Designing a minibinder against an alphaproteobacterial GCN5-related N-acetyltransferase

The target, a GCN5-related N-acetyltransferase from Alphaproteobacteria: MPRKHCRIEAASVGDAERLADIRVEAMRPSLEAVGRFDPVRARERFLGSFVAAETRIIKVEEGIAGFFVVRRRSDHFYLDHLHVSPAFQGQGLGRLVVEDLKVEAVSAGLPIRLMALNVSPANAFYLSCGFRFVSQDALDTIYIWAPGA

The starting binder: NSKYEGLTGEEILRVDQEEIDMLEDKAAELALFVWMAKKEGDEEWEKASAEFLATALADLERAIARYEAHKAAQ

Computed backbone of the complex, before any changes:
């Protein structure tokens, strides 16, 4: 089963360049479509904000299938930038990430918070994972998942 | 205002740059949704995505103007 071979690993500083490449190529179709693709700038922004300790890599066998950022705050975990590359989409990797983080959240006694753009397919996905609505602003909907909920 | 209390000029510019970066990321994702909705023929999703894209781009222009104003005051 594909999910049995999936692993989540902490990123190292040496992963920064490869993850930047993945991020820039993921942005290319959308940014070219609106005439805003600048691969040098996009790469510099990713590298400038990269924090290995908060970045986790989704691996399938020997390949990188995606990555995400988990930030621990005093009163919650914040899940950010969940990215699954197109070649691995539709295999339940997003749900695997969420379930792995829920185990960590239960252990810490902390909820998980996240934000999805209002028109994103991610809204339906996170609701299906048991997240609940918190609030909505002009661009984003905020969700929370709490242990025992 | 309050997010700038006690900050140095350099720290103010960093706060402004972080907002710009966030808004650019949101605009990029909204542009993807417009593109995907067009490819799938989903007119409701395309219209909604385009409206949010316009909002994000307007917010981005304001954030850039704020950064430039603070930079000029340095």
């Amino acid at each position: 089963m594909p999910r049995k071979h999936c692993r989540i690993e902490a990123a190292s500083v040496g992963d920064a360049e490869r993850l930047a490449d993945i991020r820039v190529e993921a942005m290319r179709p959308s940014l070219e479509a609106v005439g805003r693709f600048d691969p040098v700038r996009a790469r510099e922004r990713f590298l400038g904000s990269f924090v290995a300790a908060e970045t986790r890599i989704i691996k399938v066998e020997e390949g990188i299938a995606g990555f995400f950022v988990v930030r621990r705050r005093s009163d919650h975990f914040y899940l950010d930038h969940l990215h699954v590359s197109p070649a691995f989409q539709g295999q339940g990797l997003g749900r695997l990430v969420v379930e792995d983080l829920k185990v960590e959240a239960v252990s810490a006694g902390l909820p998980i918070r996240l934000m999805a753009l209002n028109v994103s397919p991610a809204n339906a996905f996170y609701l299906s994972c048991g997240f609940r609505f918190v609030s909505q602003d002009a661009l984003d909907t905020i969700y929370i998942w709490a242990p025992g909920a | 205002n309050s997010k700038y209390e006690g900050l140095t000029g350099e720290e103010i510019l960093r706060v402004d740059q972080e907002e710009i970066d966030m808004l650019e990321d949101k605009a990029a994702e909204l542009a993807l949704f417009v593109w995907m909705a067009k490819k799938e023929g989903d007119e409701e999703w395309e219209k909604a995505s385009a409206e949010f894209l316009a909002t994000a781009l307007a917010d981005l222009e304001r954030a850039i103007a704020r950064y430039e104003a603070h930079k000029a005051a340095q």

All structures and effects described here come from computation, and none has been measured by experiment.

What happens if the starting binder, our first template, receives p.Phe33Met? Its Phe33, in the first helix, rests against the target's Leu117, Val119, Ser120 and Pro121. The substitution is predicted to destabilize the complex. The variant cannot be placed reliably, but a flexible methionine may fill this largely nonpolar patch less well than a rigid ring.

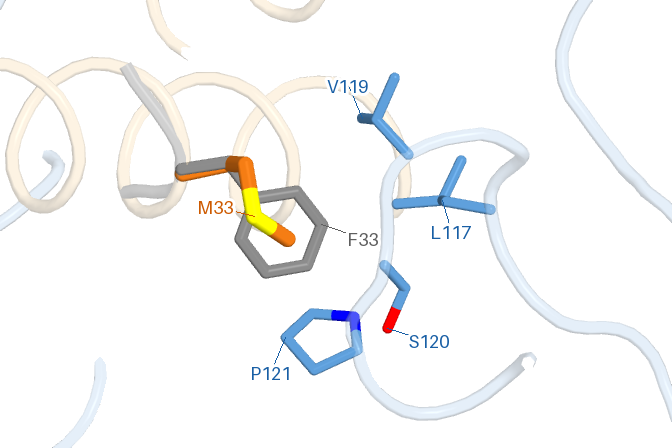
p.Phe33Met laid onto the template's pose near target Leu117, Val119, Ser120 and Pro121, with the old side chain gray, the new one orange and target residues blue. Each close-up shows one of several predicted models, with close polar atoms joined by dashes; the description keeps to bonds found in a majority of the models.

What about p.Asp25Glu with p.Leu32Met? The binder's Asp25 forms salt bridges with target Arg23 and Arg45, while its Leu32 only grazes target Ser30. The pair underperforms in silico. Both substitutions are conservative, and without a trustworthy pose we cannot say which matters.

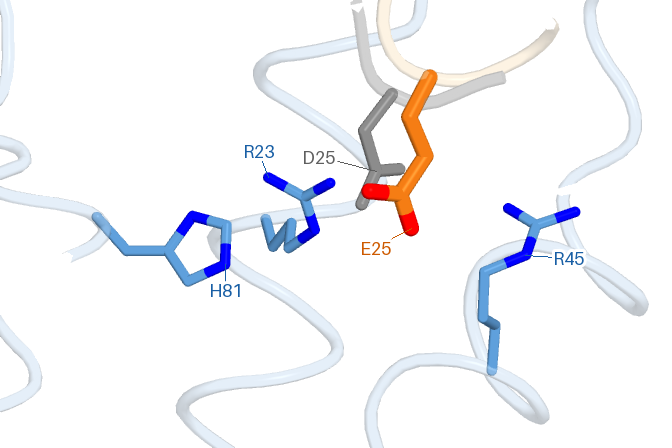
p.Asp25Glu with target Arg23, Arg45 and His81.

How does the binder take p.Lys26Leu with p.Ala56Met? Lys26 lies against target Leu117 and pairs with target Asp140; Ala56, in the second helix, touches target Leu139. The modelled interaction gets weaker. The pose is uncertain, though leucine cannot keep the salt bridge and methionine may crowd its site.

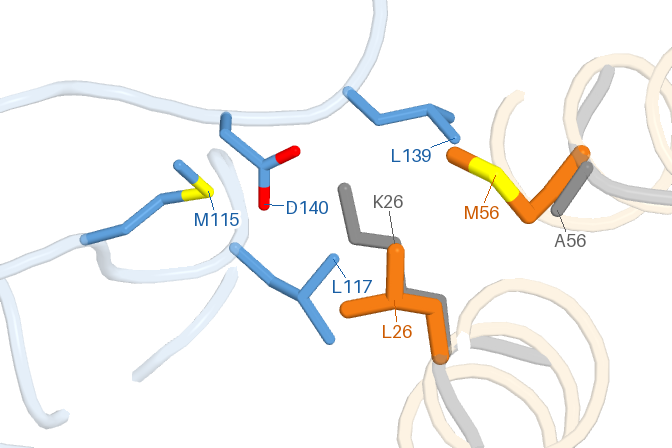
p.Lys26Leu and p.Ala56Met laid onto the template's pose near target Met115, Leu117, Leu139 and Asp140.

What does p.Ala28Asp do? The binder's Ala28 contacts target Leu31 and makes a backbone hydrogen bond to target Ser30. This variant ranks far higher and becomes the template. Asp28 keeps the Leu31 contact and gains a salt bridge to target Arg36, while binder Trp35 settles against target Pro29 and Ser30. A short acidic side chain probably suits this arginine-rich surface.

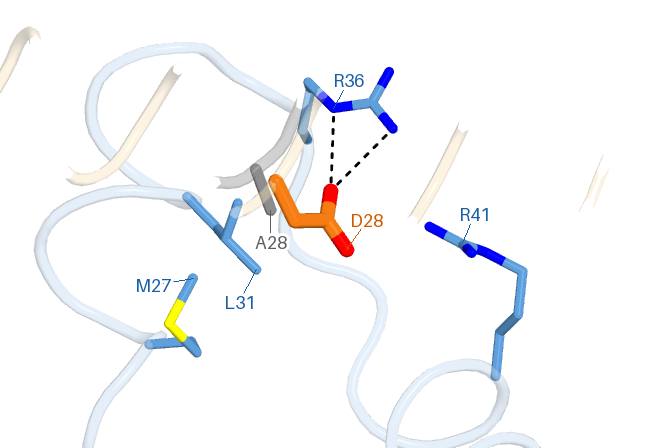
p.Ala28Asp with target Met27, Leu31, Arg36 and Arg41.

Where do p.Asp25Ser and p.Phe33Lys lead? In this template, Asp25 pairs with target Arg45, and Phe33 covers target Leu117, Ser120 and Pro121. Together they are expected to reduce affinity sharply. No dependable pose emerges; removing an acid and putting a charge on a nonpolar patch could both contribute.

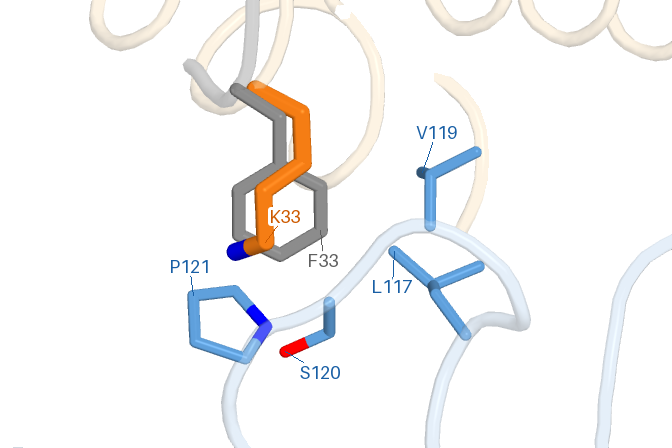
p.Phe33Lys with target Leu117, Val119, Ser120 and Pro121.

Suppose we combine p.Asp28Glu with p.Leu32Asn: what follows? Asp28 touches target Leu31 and pairs with target Arg36, and Leu32 meets target Met27 and Ser30. The rank is essentially unchanged, and the template stays. Glu28 pairs with target Arg23 and Arg45 instead and touches Met27 and Leu31, while Asn32 just brushes Ser30. The longer acid apparently finds substitute partners.

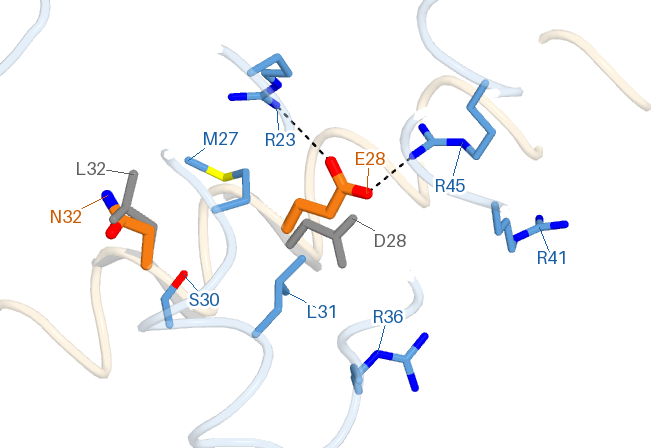
p.Asp28Glu and p.Leu32Asn with target Arg23, Met27, Ser30, Leu31, Arg36 and Arg45.

What if p.Leu32Tyr alone replaces the leucine lying against target Met27 and Ser30? The design ranks lower. Tyr32 keeps only Ser30. Asparagine also gave up Met27, so the ring's bulk is a likelier cause than the lost contact.

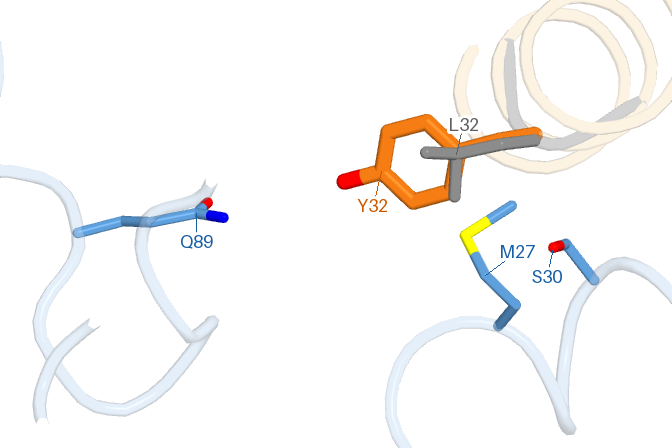
p.Leu32Tyr with target Met27, Ser30 and Gln89.

How does p.Glu24Gly fare, given that the binder's Glu24 forms a salt bridge with target Arg41? The modelled interaction stays about the same, and the template is kept. Gly24 merely skims target Arg36. This bridge seems dispensable, perhaps because exposed charges are nearly as comfortable in water.

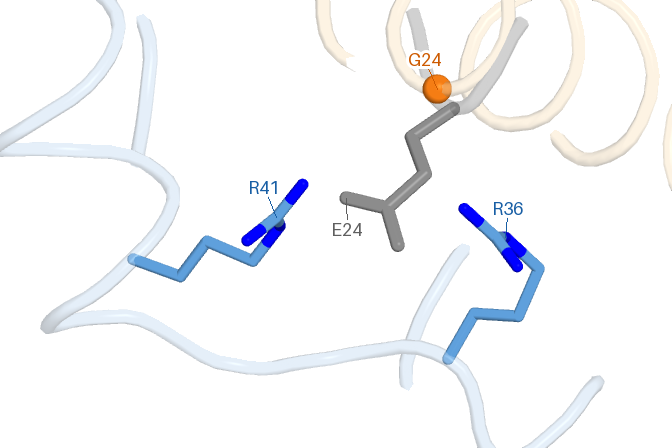
p.Glu24Gly with target Arg36 and Arg41.

What happens when p.Phe33His changes the ring facing target Leu117, Ser120 and Pro121? It is predicted to destabilize the complex greatly. His33 retains only Ser120; binder Lys26 also leaves target Leu117, and binder Ala56 leaves target Leu139. Histidine is probably too polar here, aromatic though it is.

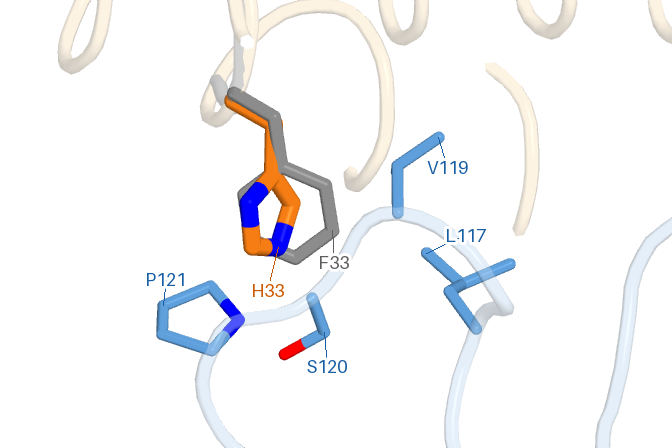
p.Phe33His with target Leu117, Val119, Ser120 and Pro121.

And p.Phe33Leu, at the same spot against target Leu117, Ser120 and Pro121? It performs on a par with the template in silico and is not adopted. Leu33 meets target Val119 and Ser120; binder Leu57 reaches target Arg36, while binder Ala56 loses target Leu139. A branched hydrophobe seems adequate, though methionine's result in the starting binder suggests that shape matters too.

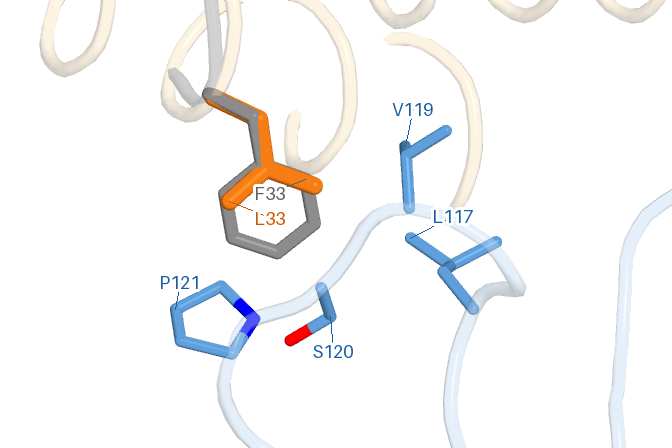
p.Phe33Leu with target Leu117, Val119, Ser120 and Pro121.

What comes of p.Asp28Glu with p.Trp35Arg? Asp28 engages target Leu31 and Arg36, and Trp35 lies over target Pro29 and Ser30. The pair is expected to reduce affinity. Glu28 keeps Leu31 but switches to target Arg23, and Arg35 touches the same residues as tryptophan did. Glu28 was tolerated earlier, so suspicion falls on trading a ring for a positive charge, though that change is not isolated.

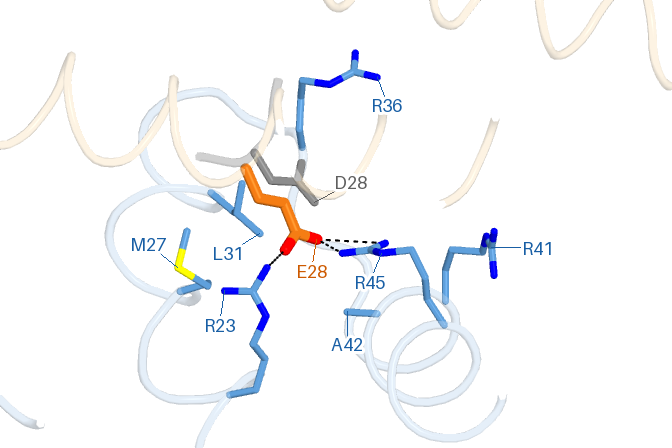
p.Asp28Glu with target Arg23, Leu31, Arg36, Arg41 and Arg45.

What does p.Phe33Lys do by itself, replacing the ring on target Leu117, Ser120 and Pro121? The modelled interaction gets much weaker. The pose is again unreliable, but lysine alone evidently suffices for a large loss, probably because its charge is poorly accommodated on this patch.

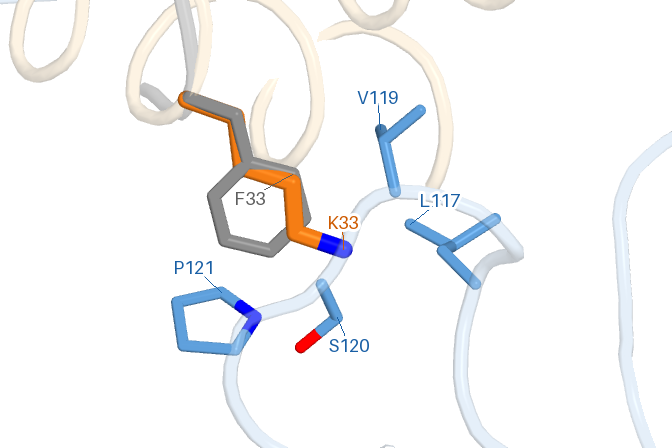
p.Phe33Lys laid onto the template's pose near target Leu117, Val119, Ser120 and Pro121.

What about p.Asp59Phe in the binder's second helix, where Asp59 hardly reaches target Leu139? It is predicted to stabilize the complex and becomes the template. Phe59 rests against target Ala138 and Leu139, although binder Phe52 loses Leu139. The ring likely covers nonpolar loop surface that an acid could not use.

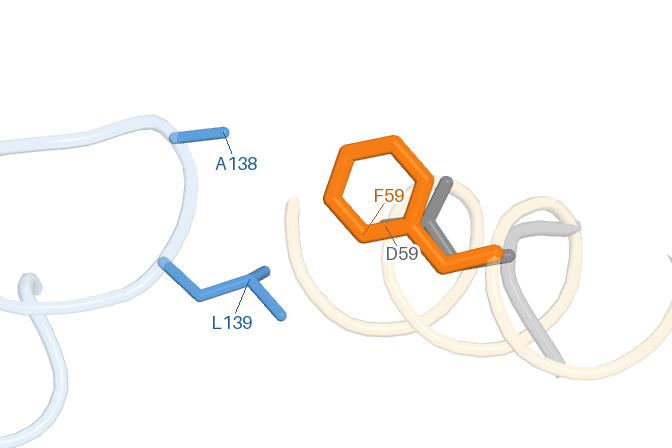
p.Asp59Phe with target Ala138 and Leu139.

How do p.Glu24Asp and p.Leu32Ala fare together? Glu24 leans on and pairs with target Arg41, and Leu32 contacts target Met27 and Ser30. The variant ranks level with the template, which stays. Asp24 forms salt bridges with target Arg36, Arg41 and Arg45, while Ala32 scarcely reaches leucine's partners. The changes may offset each other, or neither may matter much.

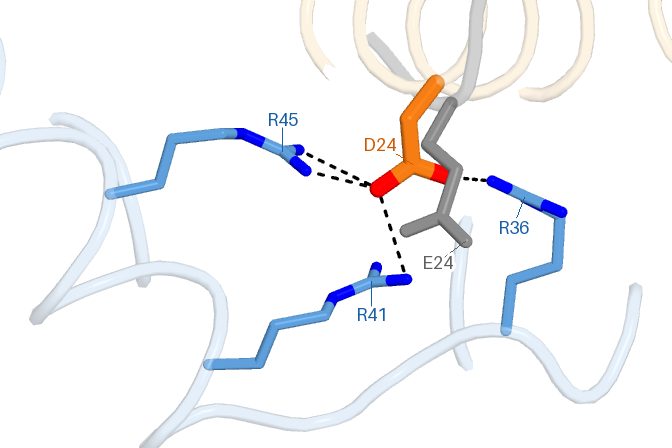
p.Glu24Asp with target Arg36, Arg41 and Arg45.

What follows from p.Lys26Phe with p.Phe33Gln? Lys26 touches target Leu117 and pairs with target Asp140; Phe33 spans target Leu117, Val119, Ser120 and Pro121. The variant underperforms by a wide margin in silico. The binder shifts: Phe26 meets target Leu139, and Gln33 touches Leu117 and hydrogen-bonds to Ser120. Binder Glu24 and Asp28 lose their salt bridges, though binder Asp21 gains one with target Arg45. Either substitution could have unseated the helix.

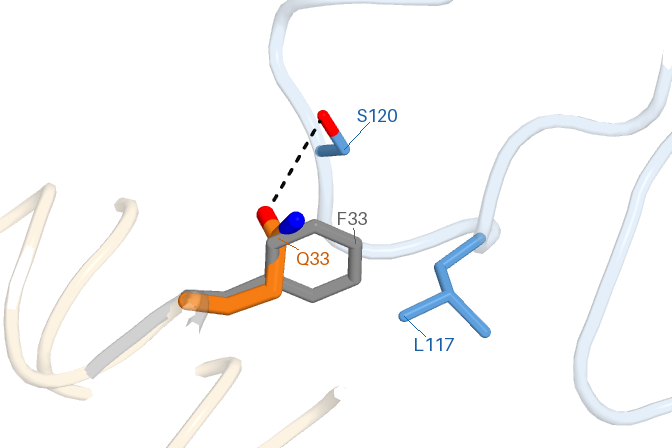
p.Phe33Gln near target Leu117 and Ser120, with the old binder laid onto the new pose.

What do p.Glu29Thr and p.Phe52Asn bring? The binder's Glu29 lies against target Leu117, and its Phe52 against target Asn118 and Val119. The pair is expected to enhance affinity and is carried forward as the template. Thr29 keeps Leu117, while Asn52 touches target Leu139 instead. These contacts do not explain the gain, and neither substitution can be credited alone.

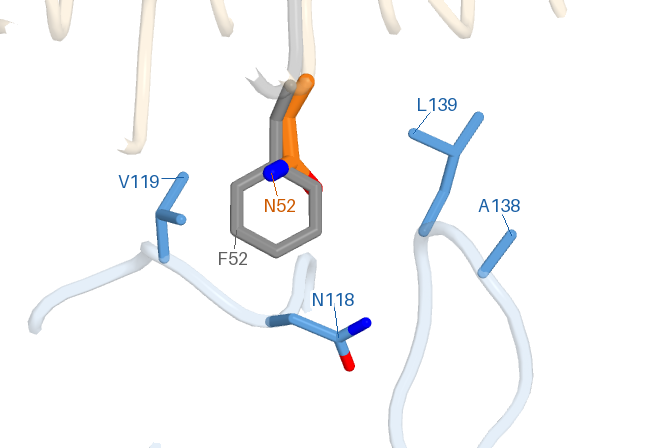
p.Phe52Asn with target Asn118, Val119, Ala138 and Leu139.

How does the complex respond to p.Asp28Ile with p.Ala56Val? Asp28 now touches target Leu31 and pairs with target Arg36 and Arg45; Ala56 contacts target Leu139. The design ranks far lower. In a shifted pose, Ile28 meets target Met27 and Val56 keeps Leu139. Binder Asp25 loses Arg45 and binder Leu32 loses its contacts, while binder Leu57 and Glu61 engage Arg36. Removing the acid is a plausible cause, though valine may contribute.

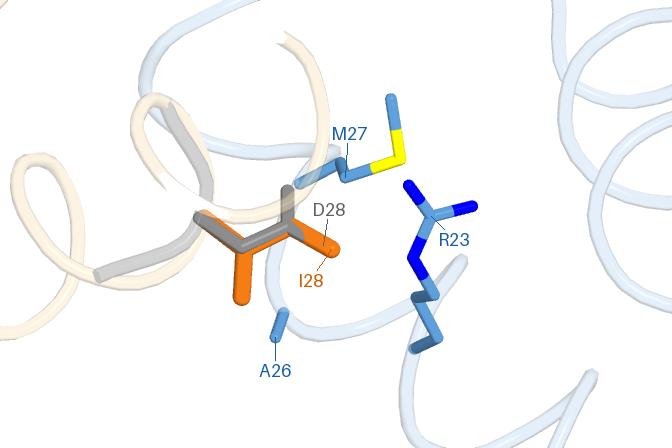
p.Asp28Ile near target Arg23, Ala26 and Met27, with the old binder laid onto the new pose.

What about p.Gln17His with p.Ser49Ala? The binder's Gln17 only grazes target Arg41, as its Ser49 does target Val119. No appreciable change in affinity is predicted, so the template remains. Both replacements stay as marginal as the originals, although binder Asn52 now touches Val119. These positions are probably too peripheral to matter much.

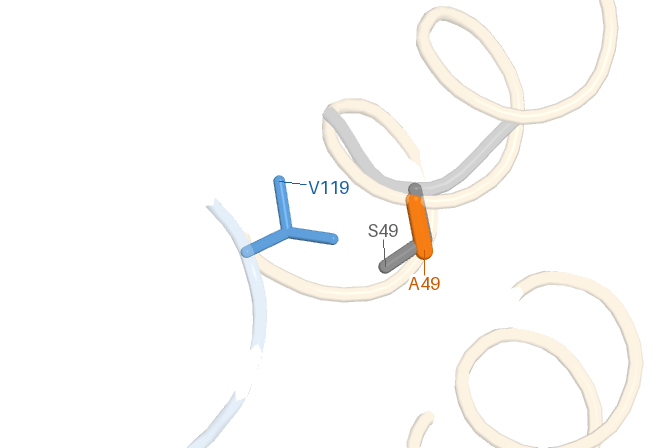
p.Ser49Ala with target Val119.

What happens with p.Asp28Asn and p.Phe33Asn? Asp28 engages target Leu31, Arg36 and Arg45, and Phe33 covers target Leu117, Val119, Ser120 and Pro121. The modelled interaction weakens greatly, and the template stands. Asn28 touches target Met27 and Leu31 but has no salt bridges, and Asn33 only skims the patch. Lost charge and lost hydrophobic cover probably both count.

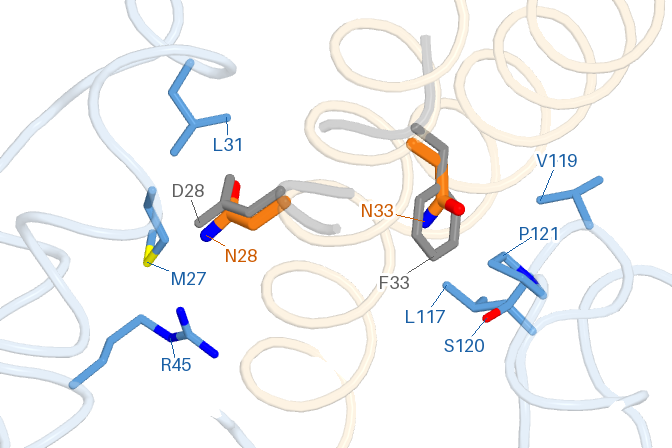
p.Asp28Asn and p.Phe33Asn with target Met27, Leu31, Arg45, Leu117, Val119, Ser120 and Pro121.

The best design overall carries p.Ala28Asp, p.Glu29Thr, p.Phe52Asn and p.Asp59Phe. It ranks far higher than the starting binder, and its interface is predicted with confidence.

Its sequence: NSKYEGLTGEEILRVDQEEIDMLEDKADTLALFVWMAKKEGDEEWEKASAENLATALAFLERAIARYEAHKAAQ

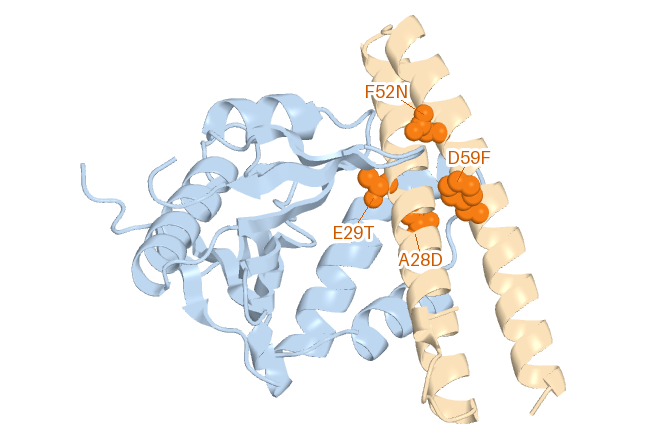
The final complex, with the target pale blue, the binder pale orange and the side chains that differ from the start as orange spheres.

What, then, does this target want? Facing its Arg36, Arg41 and Arg45, the predictions favor acids on the binder's first helix, above all aspartate at position 28. Binder Asp21, Glu24 and Asp25 also form salt bridges there, though Glu24 appears dispensable. On the target's patch from Leu117 to Pro121, they favor phenylalanine at binder position 33, with leucine tolerated. Against target Ala138 and Leu139, they favor phenylalanine at position 59. Threonine at 29 and asparagine at 52 are supported only as a pair.

The final model also has binder Lys26 pairing with target Asp140, binder Trp35 over target Pro29 and Ser30, and binder Trp45 hydrogen-bonded to the backbone of target Val119, though none was tested alone. The predictions argue against polar or charged residues, or methionine, at binder position 33, and against tyrosine at 32. Less certainly, since the evidence comes from paired substitutions, they discourage removing the acid at 28, replacing Asp25, Lys26 or Trp35, and enlarging Ala56.